The target is a DUF6484 domain-containing protein from Pseudoduganella.

Target sequence: MEQLVIDGRRGQDAPAPPQAREAGAAVVRFVGFSLEDDPVVCGVPGLPGQIVAARSAVPLRREQIGMEVVVVFEGGAPARPIILGVLRRDAGETGVTADADAWPPLQVQVQVDDDRLLISAEREIVLRCGDASLTLTRAGKVLIRGSYILSRSSGYNKIKGAAVDIN

Starting minibinder sequence: GNEEYLEAGYTEEEIEQARRDIAHMLESIYYFFEDEGIVLSDEDLQKLFDIGMEMFRTGKLPKNYPDAANAMIAAFKAQ

Predicted complex (target, then binder):
């Protein structure tokens, strides 16, 4: 009289999902533009063997077709990728073949790998919110500005330089 | 020739537009197969073009770009 379906004992040994990854970026292939000029990608996890329409947070050029791009998924949906950037093979191989009609390349590159987010630009990076900012310059300056600055560490909080001016 | 498409009820403009659209899709399909480790030959590309045009003629080519490209890919793989 037991309505015993196949119990979970035999089905329990599925390997633990090897990639219980946090909602992160995926690397997919940029394969062109639709007839409406929307980018299309392939290699999307969860939609193998399909070309998928994407949106892009960065400009894309025809010369970049065939390159890998970093995407996130809107609402976690595999069918809704958003392109955040184009991966480069080598830092020294820039696309300096652009003619006068090409949109200027972004001076900011974003790279994501296993352990690091790298943000770089030719002359200056500025992170700003209202009156607060962090500026990095090509000349090697690091400028921190704000109406209130707190530097706190549970270990050492070291300040080193050839000279230090305080007040 | 356009004869078979005209007999299916398409105008000359629609036929020529279909050729351009299908040729445009071949670029995305080329890179799709390259990502799978397959480099399509000129003969393969011609077969894909013919597949797309036959789907157009019979009214079976999906209207949106990804679906149309995916249908052509699926048909190419099935042969």
């Amino acid at each position: 009289m037991e309505q015993l379906v196949i119990d979970g004992r035999r089905g329990q040994d599925a390997p633990a999902p090897p990639q219980a990854r946090e909602a992160g970026a995926a690397v997919v292939r940029f394969v062109g533009f639709s007839l409406e000029d929307d980018p299309v990608v392939c290699g999307v996890p969860g939609l193998p063997g399909q070309i998928v329409a994407a949106r892009s947070a960065v400009p894309l050029r025809r010369e970049q077709i065939g390159m890998e791009v970093v995407v996130v998924f809107e609402g976690g949906a595999p069918a809704r990728p958003i392109i955040l950037g184009v991966l480069r093979r080598d830092a020294g191989e820039t696309g300096v073949t652009a003619d006068a009609d090409a949109w200027p390349p972004l001076q900011v590159q974003v790279q994501v790998d296993d352990d690091r987010l790298l943000i770089s630009a030719e002359r200056e990076i500025v992170l700003r919110c209202g009156d607060a900012s962090l500026t990095l310059t090509r000349a090697g300056k690091v400028l921190i500005r704000g109406s209130y600055i707190l530097s706190r560490s549970s270990g050492y909080n070291k300040i080193k330089g050839a000279a230090v001016d305080i007040n | 020739g356009n004869e078979e498409y005209l007999e299916a009820g398409y105008t000359e403009e629609e036929i020529e537009q279909a050729r351009r659209d299908i040729a445009h899709m071949l670029e995305s399909i080329y890179y799709f197969f390259e990502d799978e480790g397959i480099v399509l030959s000129d003969e393969d590309l011609q077969k894909l073009f013919d597949i797309g045009m036959e789907m157009f003629r019979t009214g079976k080519l999906p209207k949106n770009y990804p679906d149309a490209a995916n249908a052509m890919i699926a048909a190419f793989k099935a042969q």

All structures and binding effects here are computed predictions, and none was measured.

The first round makes the change S28A in helix 2 of the binder, where the serine rests against target V31 and hydrogen-bonds to its backbone. Predicted binding with S28A worsens, and the starting design remains the parent, the best design so far. Alanine still touches V31 but has no hydroxyl to offer, so the lost hydrogen bond is the likely cost.

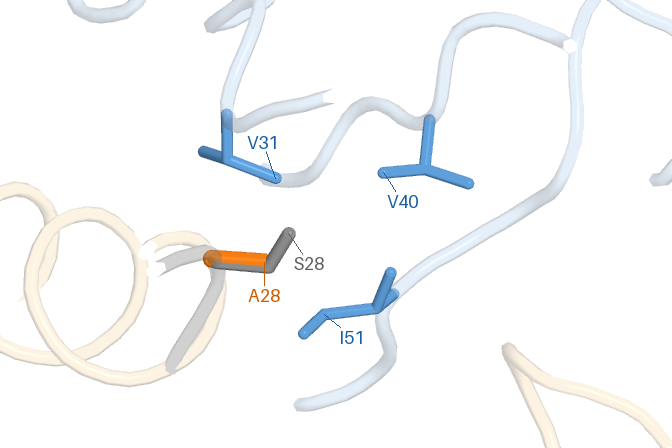
S28A near target V31, V40 and I51, with the old binder laid onto the new pose, the old side chain gray, the new one orange and target residues blue. Throughout, dashed lines are the polar contacts of just the one model drawn; the text follows the consensus of the predictions, so the two can differ.

A23E/D35N alters two positions in helix 2. A23 has no lasting contact with the target, while D35 lies against target R29 and C42 and forms a salt bridge with the arginine. For the binder carrying A23E/D35N, predicted association is favored over the parent, and both changes are kept. E23 stays free of the target. N35 retains both neighbors without the salt bridge, and binder F32 gains contact with target Q50. A negative charge beside R29 thus appears dispensable, although the gain cannot be assigned to either change alone.

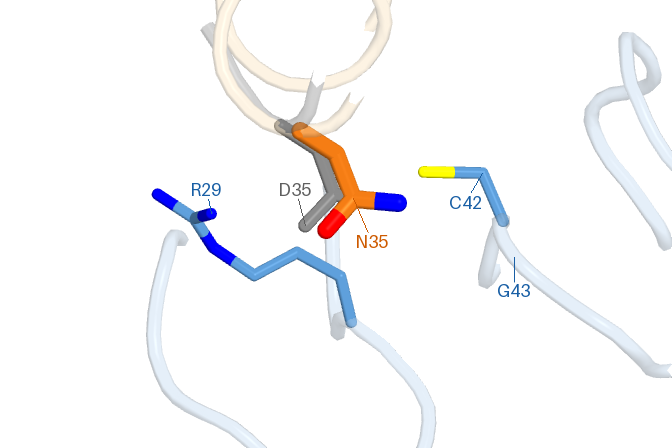
D35N with target R29, C42 and G43.

E34K reverses the charge of a helix 2 residue that has no steady partner on the target. With E34K applied, binding is predicted to be enhanced, and this design becomes the parent. The pose shifts, and K34 meets target D101 and hydrogen-bonds to its backbone. Binder Y30 also bonds to that backbone, while binder L26 and E27 settle against target W103. Lysine probably suits this acidic loop better than glutamate does, letting more of the helix engage it.

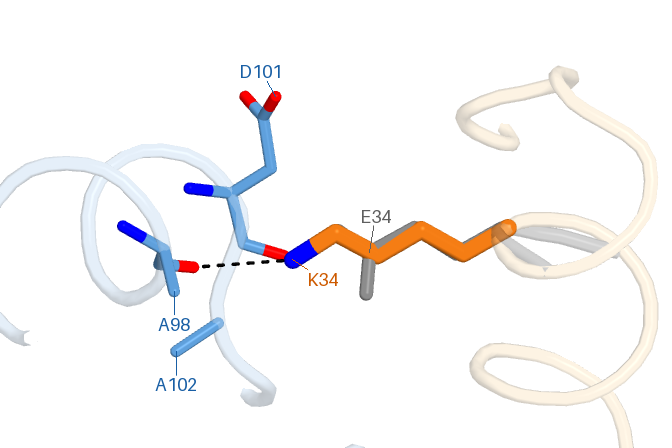
E34K near target A98, D101 and A102, with the old binder laid onto the new pose.

In E14Y/H24V, both in helix 2, the glutamate being replaced makes no regular contact, whereas the histidine touches target L35 and hydrogen-bonds to the backbone of target F33. Modelled binding with this pair worsens, and the parent stands. V24 keeps the L35 contact but cannot make the hydrogen bond, and Y14 finds no partner. A new salt bridge from binder E23 to target R123 does not make up the difference. The missing backbone bond is a plausible cause, though H24V is not tested alone.

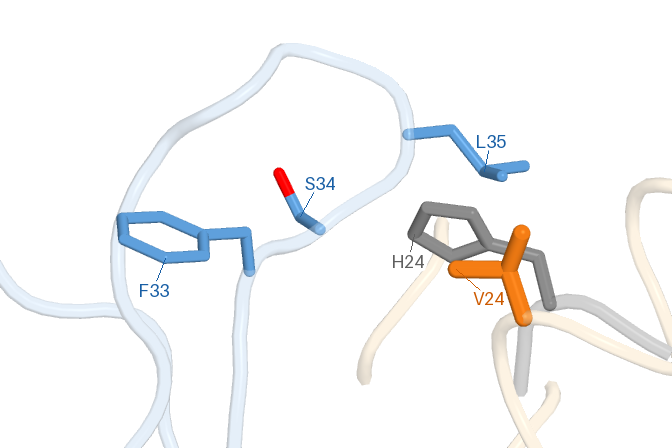
H24V with target F33, S34 and L35.

The next round is Y31F/D42E. Binder Y31, in helix 2, sits among target V31, I65, G66 and W103 and hydrogen-bonds to the W103 backbone. D42, in helix 3, only grazes target P105 and Q107. For this binder, computed association is on par with the parent, which is retained. F31 keeps the same neighbors without the hydrogen bond, E42 remains marginal, and binder K34 loses its bond to the target D101 backbone. The ring at position 31 seems to matter more than its hydroxyl.

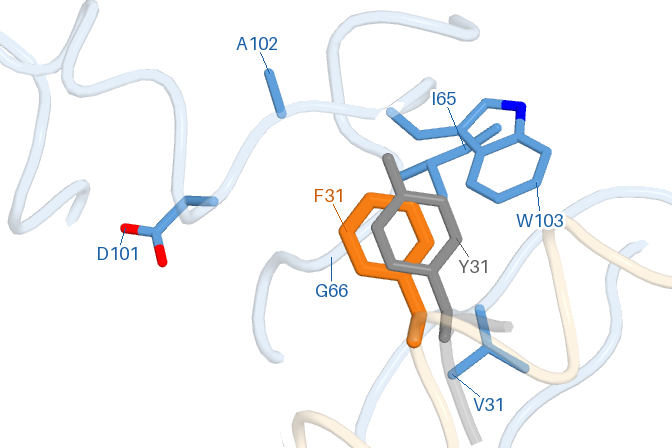
Y31F with target V31, I65, G66, D101, A102 and W103.

L45I replaces a helix 3 leucine that leans on target W103. With L45I applied, binding is expected to be maintained, and the change is not carried forward. Isoleucine reaches target P105 as well as W103, while binder K34 loses its packing against target D101. Either aliphatic shape apparently serves here.

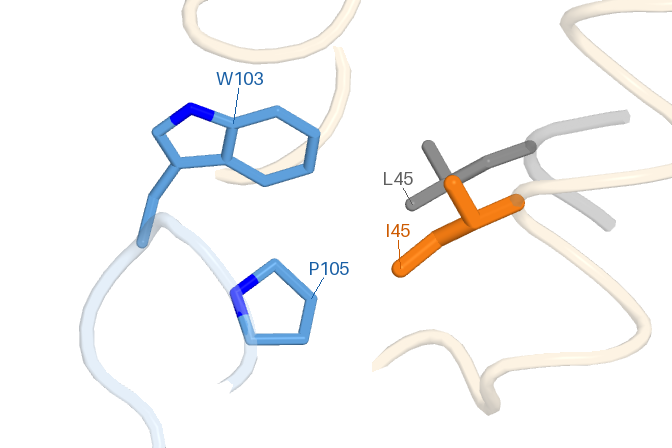
L45I with target W103 and P105.

E13N/E36D shortens two side chains in helix 2. E13 has no persistent contact, and E36 just brushes target G49. Predicted binding with E13N/E36D holds, and the parent is unchanged. Neither new residue engages the target, although binder L45 picks up target P105. The result fits two positions that contribute little to the interface.

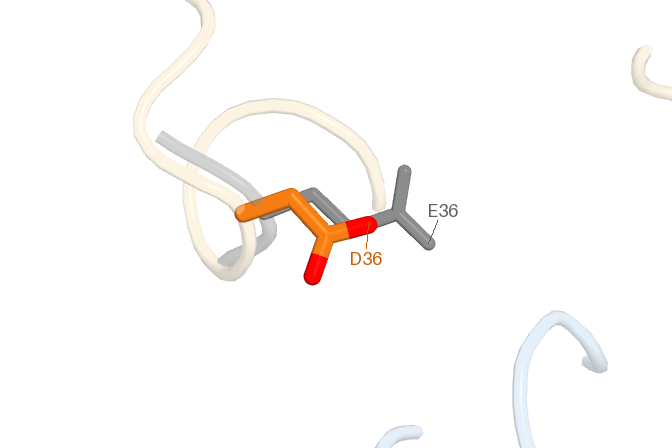
E36D, with the old binder laid onto the new pose and no target residue near enough to draw.

F32V/A69P changes two residues near target I51. F32, in helix 2, contacts target C42, G49, Q50 and I51, while A69, in helix 4, scarcely reaches I51. For the binder carrying F32V/A69P, modelled association is favored over the parent, and both changes are adopted. V32 gives up Q50 but keeps the other partners, and P69 now sits against I51. Binder P66 loses its contact with target A53. A smaller residue at one position and a fuller one at the other may fit better around I51, but this round cannot separate their effects.

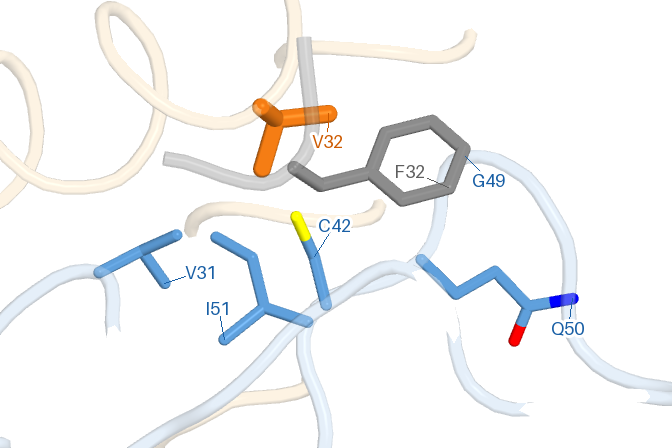
F32V with target V31, C42, G49, Q50 and I51.

L26K/P69M replaces the helix 2 leucine beside target W103 and the helix 4 proline beside target I51. With this pair applied, predicted binding is sharply reduced, and both changes are discarded. K26 still touches W103, and M69 reaches target V40 as well as I51, so the contacts alone do not explain the drop. A charge in a hydrophobic spot or crowding by the long methionine could be responsible.

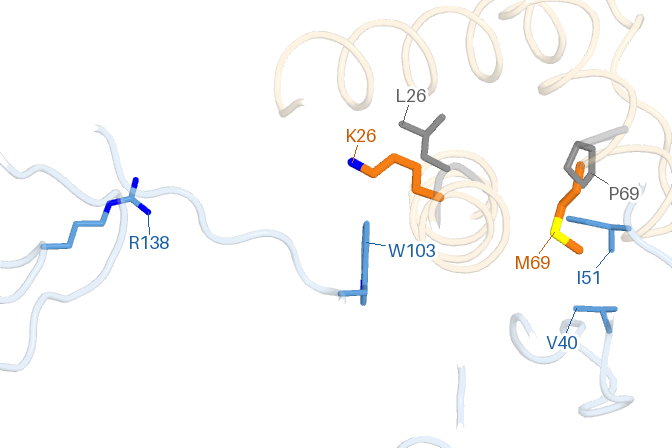
L26K and P69M with target V40, I51, W103 and R138.

E16L exchanges a helix 2 glutamate that has no stable contact with the target. Computed binding with E16L holds, and the parent is kept. The leucine also finds no partner, which probably explains why trading a charge for a hydrophobic group matters so little.

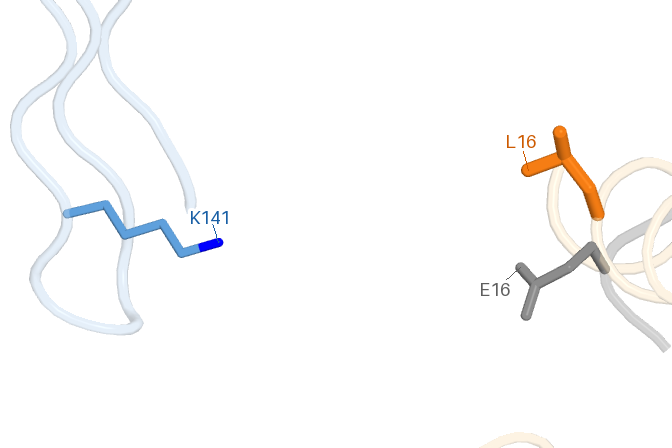
E16L with target K141.

N35S/P66V involves helix 2 and a binder loop. N35 hydrogen-bonds to target R29 and lies against R29 and C42, while P66 rests on target I51 and V52. For the binder carrying N35S/P66V, predicted association is strongly disfavored relative to the parent, which stays. S35 touches only R29, without the hydrogen bond, and V66 contacts target A53 in place of I51 and V52. Serine may be too short to do the work of the amide, and removing proline may loosen the loop. Either or both could account for the loss.

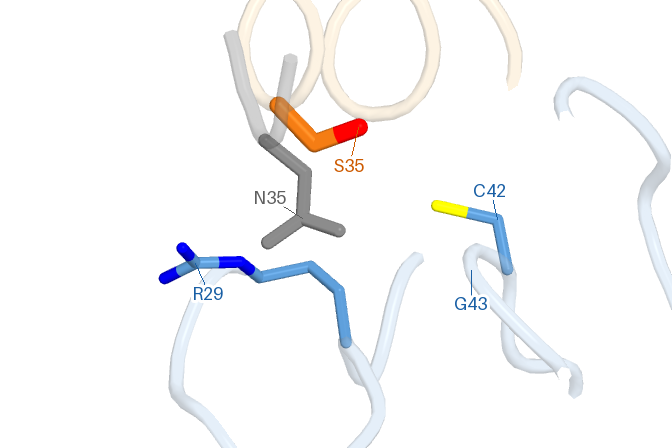
N35S with target R29, C42 and G43.

N70V replaces a helix 4 asparagine that lies along target Q50 and I51 and hydrogen-bonds to the I51 backbone. With N70V applied, binding is predicted to be greatly reduced, and the asparagine is retained. The variant cannot be placed reliably on the target, so its contacts are unknown. Valine lacks the amide and branches close to the helix backbone, which suggests that the hydrogen bond or shape of N70 helps anchor the binder.

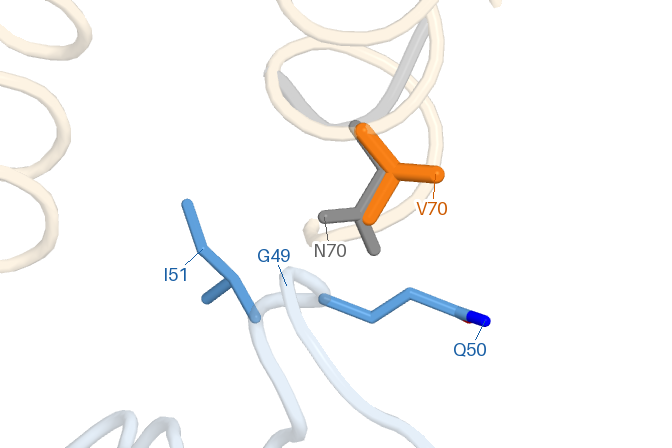
N70V near target G49, Q50 and I51, with the variant laid onto the earlier design's pose.

V32F/L45R returns phenylalanine to helix 2, where valine touches target C42, G49 and I51, and replaces the helix 3 leucine next to target W103. Modelled binding with V32F/L45R holds, and neither change is taken up. F32 regains target Q50, while R45 makes no lasting contact. Binder L26 and E27 lose W103, and binder Y30 loses its bond to the target D101 backbone. The two changes may offset each other, or these loop contacts may be worth less than they appear. Either way, valine is not shown to be essential at position 32.

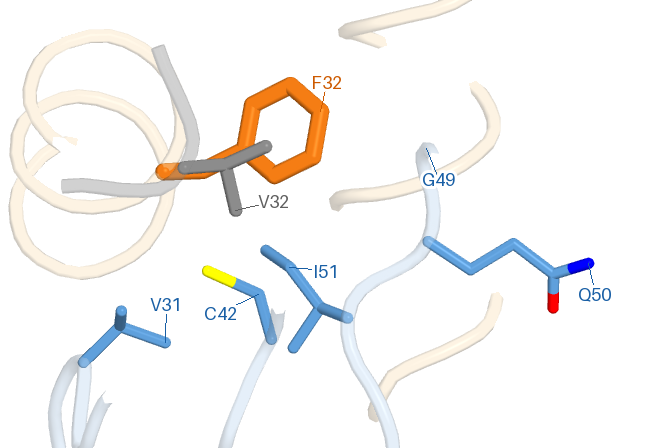
V32F with target V31, C42, G49, Q50 and I51.

Y31W/N70D changes two residues that hydrogen-bond to the target backbone. Y31 bonds to W103 and also touches target V31, I65 and G66, while N70 bonds to I51 and also touches target Q50. For this binder, computed association is heavily disfavored relative to the parent, and the pair is dropped. No trustworthy bound arrangement emerges. Tryptophan may be too bulky, and the aspartate side chain, though shaped like asparagine, cannot donate a hydrogen bond. The second explanation agrees with N70V, but neither change is isolated here.

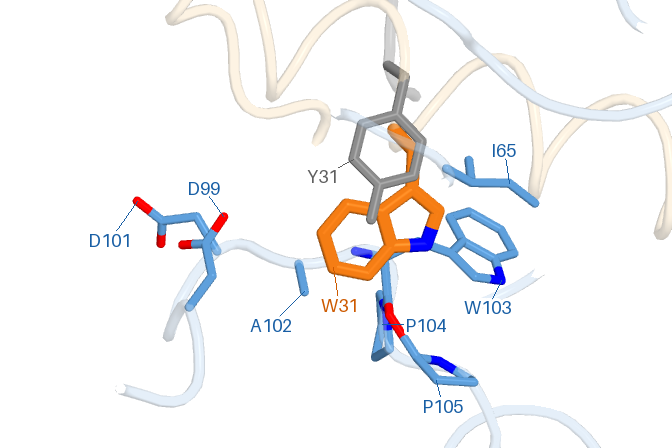
Y31W near target I65, D99, D101, A102, W103, P104 and P105, with the variant laid onto the earlier design's pose.

P69S substitutes the helix 4 proline that sits against target I51. With P69S applied, binding is expected to be maintained, and the parent keeps its proline. Serine makes only glancing contact with I51, so close packing at this position seems unnecessary. This also cautions against crediting proline alone for the gain with F32V/A69P.

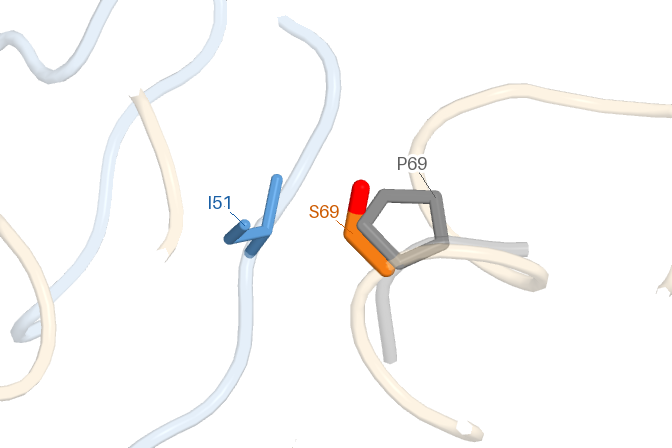
P69S with target I51.

In H24Y/V39K, the helix 2 histidine being replaced touches target S34 and L35 and hydrogen-bonds to the target F33 backbone, while the loop valine contacts target D101. Predicted binding with H24Y/V39K holds, and the parent remains. Y24 preserves the backbone bond and lies against F33 and L35, and K39 adds a salt bridge to D101 with no net benefit for the pair. Set beside H24V, this suggests that position 24 accepts different side chains if they can bond to the F33 backbone.

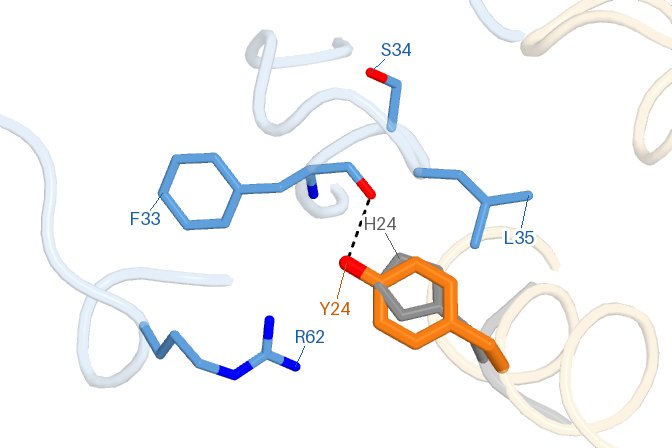
H24Y with target F33, S34, L35 and R62.

The best design overall carries A23E/F32V/E34K/D35N/A69P. It is predicted to bind far better than the start, and its interface is modelled with confidence.

Final sequence: GNEEYLEAGYTEEEIEQARRDIEHMLESIYYVFKNEGIVLSDEDLQKLFDIGMEMFRTGKLPKNYPDAPNAMIAAFKAQ

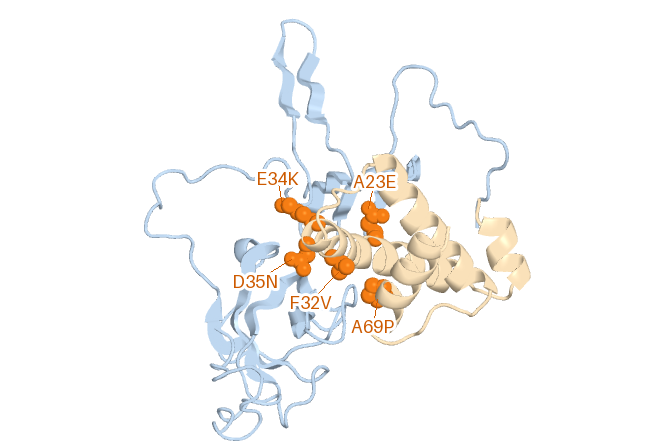
The whole final complex, with the target pale blue, the binder pale orange and the side chains that differ from the start as orange spheres.

Against this target, the predictions favor a binder that offers hydrogen bonds to exposed backbone. The clearest cases are asparagine at binder position 70, facing target I51, and serine at 28, facing target V31. Paired changes point to histidine or tyrosine at 24 for target F33. At 34, lysine is favored over glutamate, and in the final model it forms a salt bridge with target D99 and touches D101. Binder E27 pairs with target R62, though it is never varied.

Around these polar contacts, the favored design places a tyrosine ring at binder position 31 among target V31, I65 and W103, where phenylalanine also serves. It has leucine at 26 against target W103, asparagine at 35 against target R29, and a hydrophobic group of V32, P66, P69 and I73 around target I51. Binder positions 13, 16, 36, 42 and 45 tolerate the substitutions tried, and 69 accepts serine. The predictions argue against removing the hydrogen-bonding groups at 28 and 70, and probably at 24. On the evidence of paired changes only, they also counsel avoiding lysine at 26, methionine at 69, serine at 35, valine at 66, tryptophan at 31 and aspartate at 70.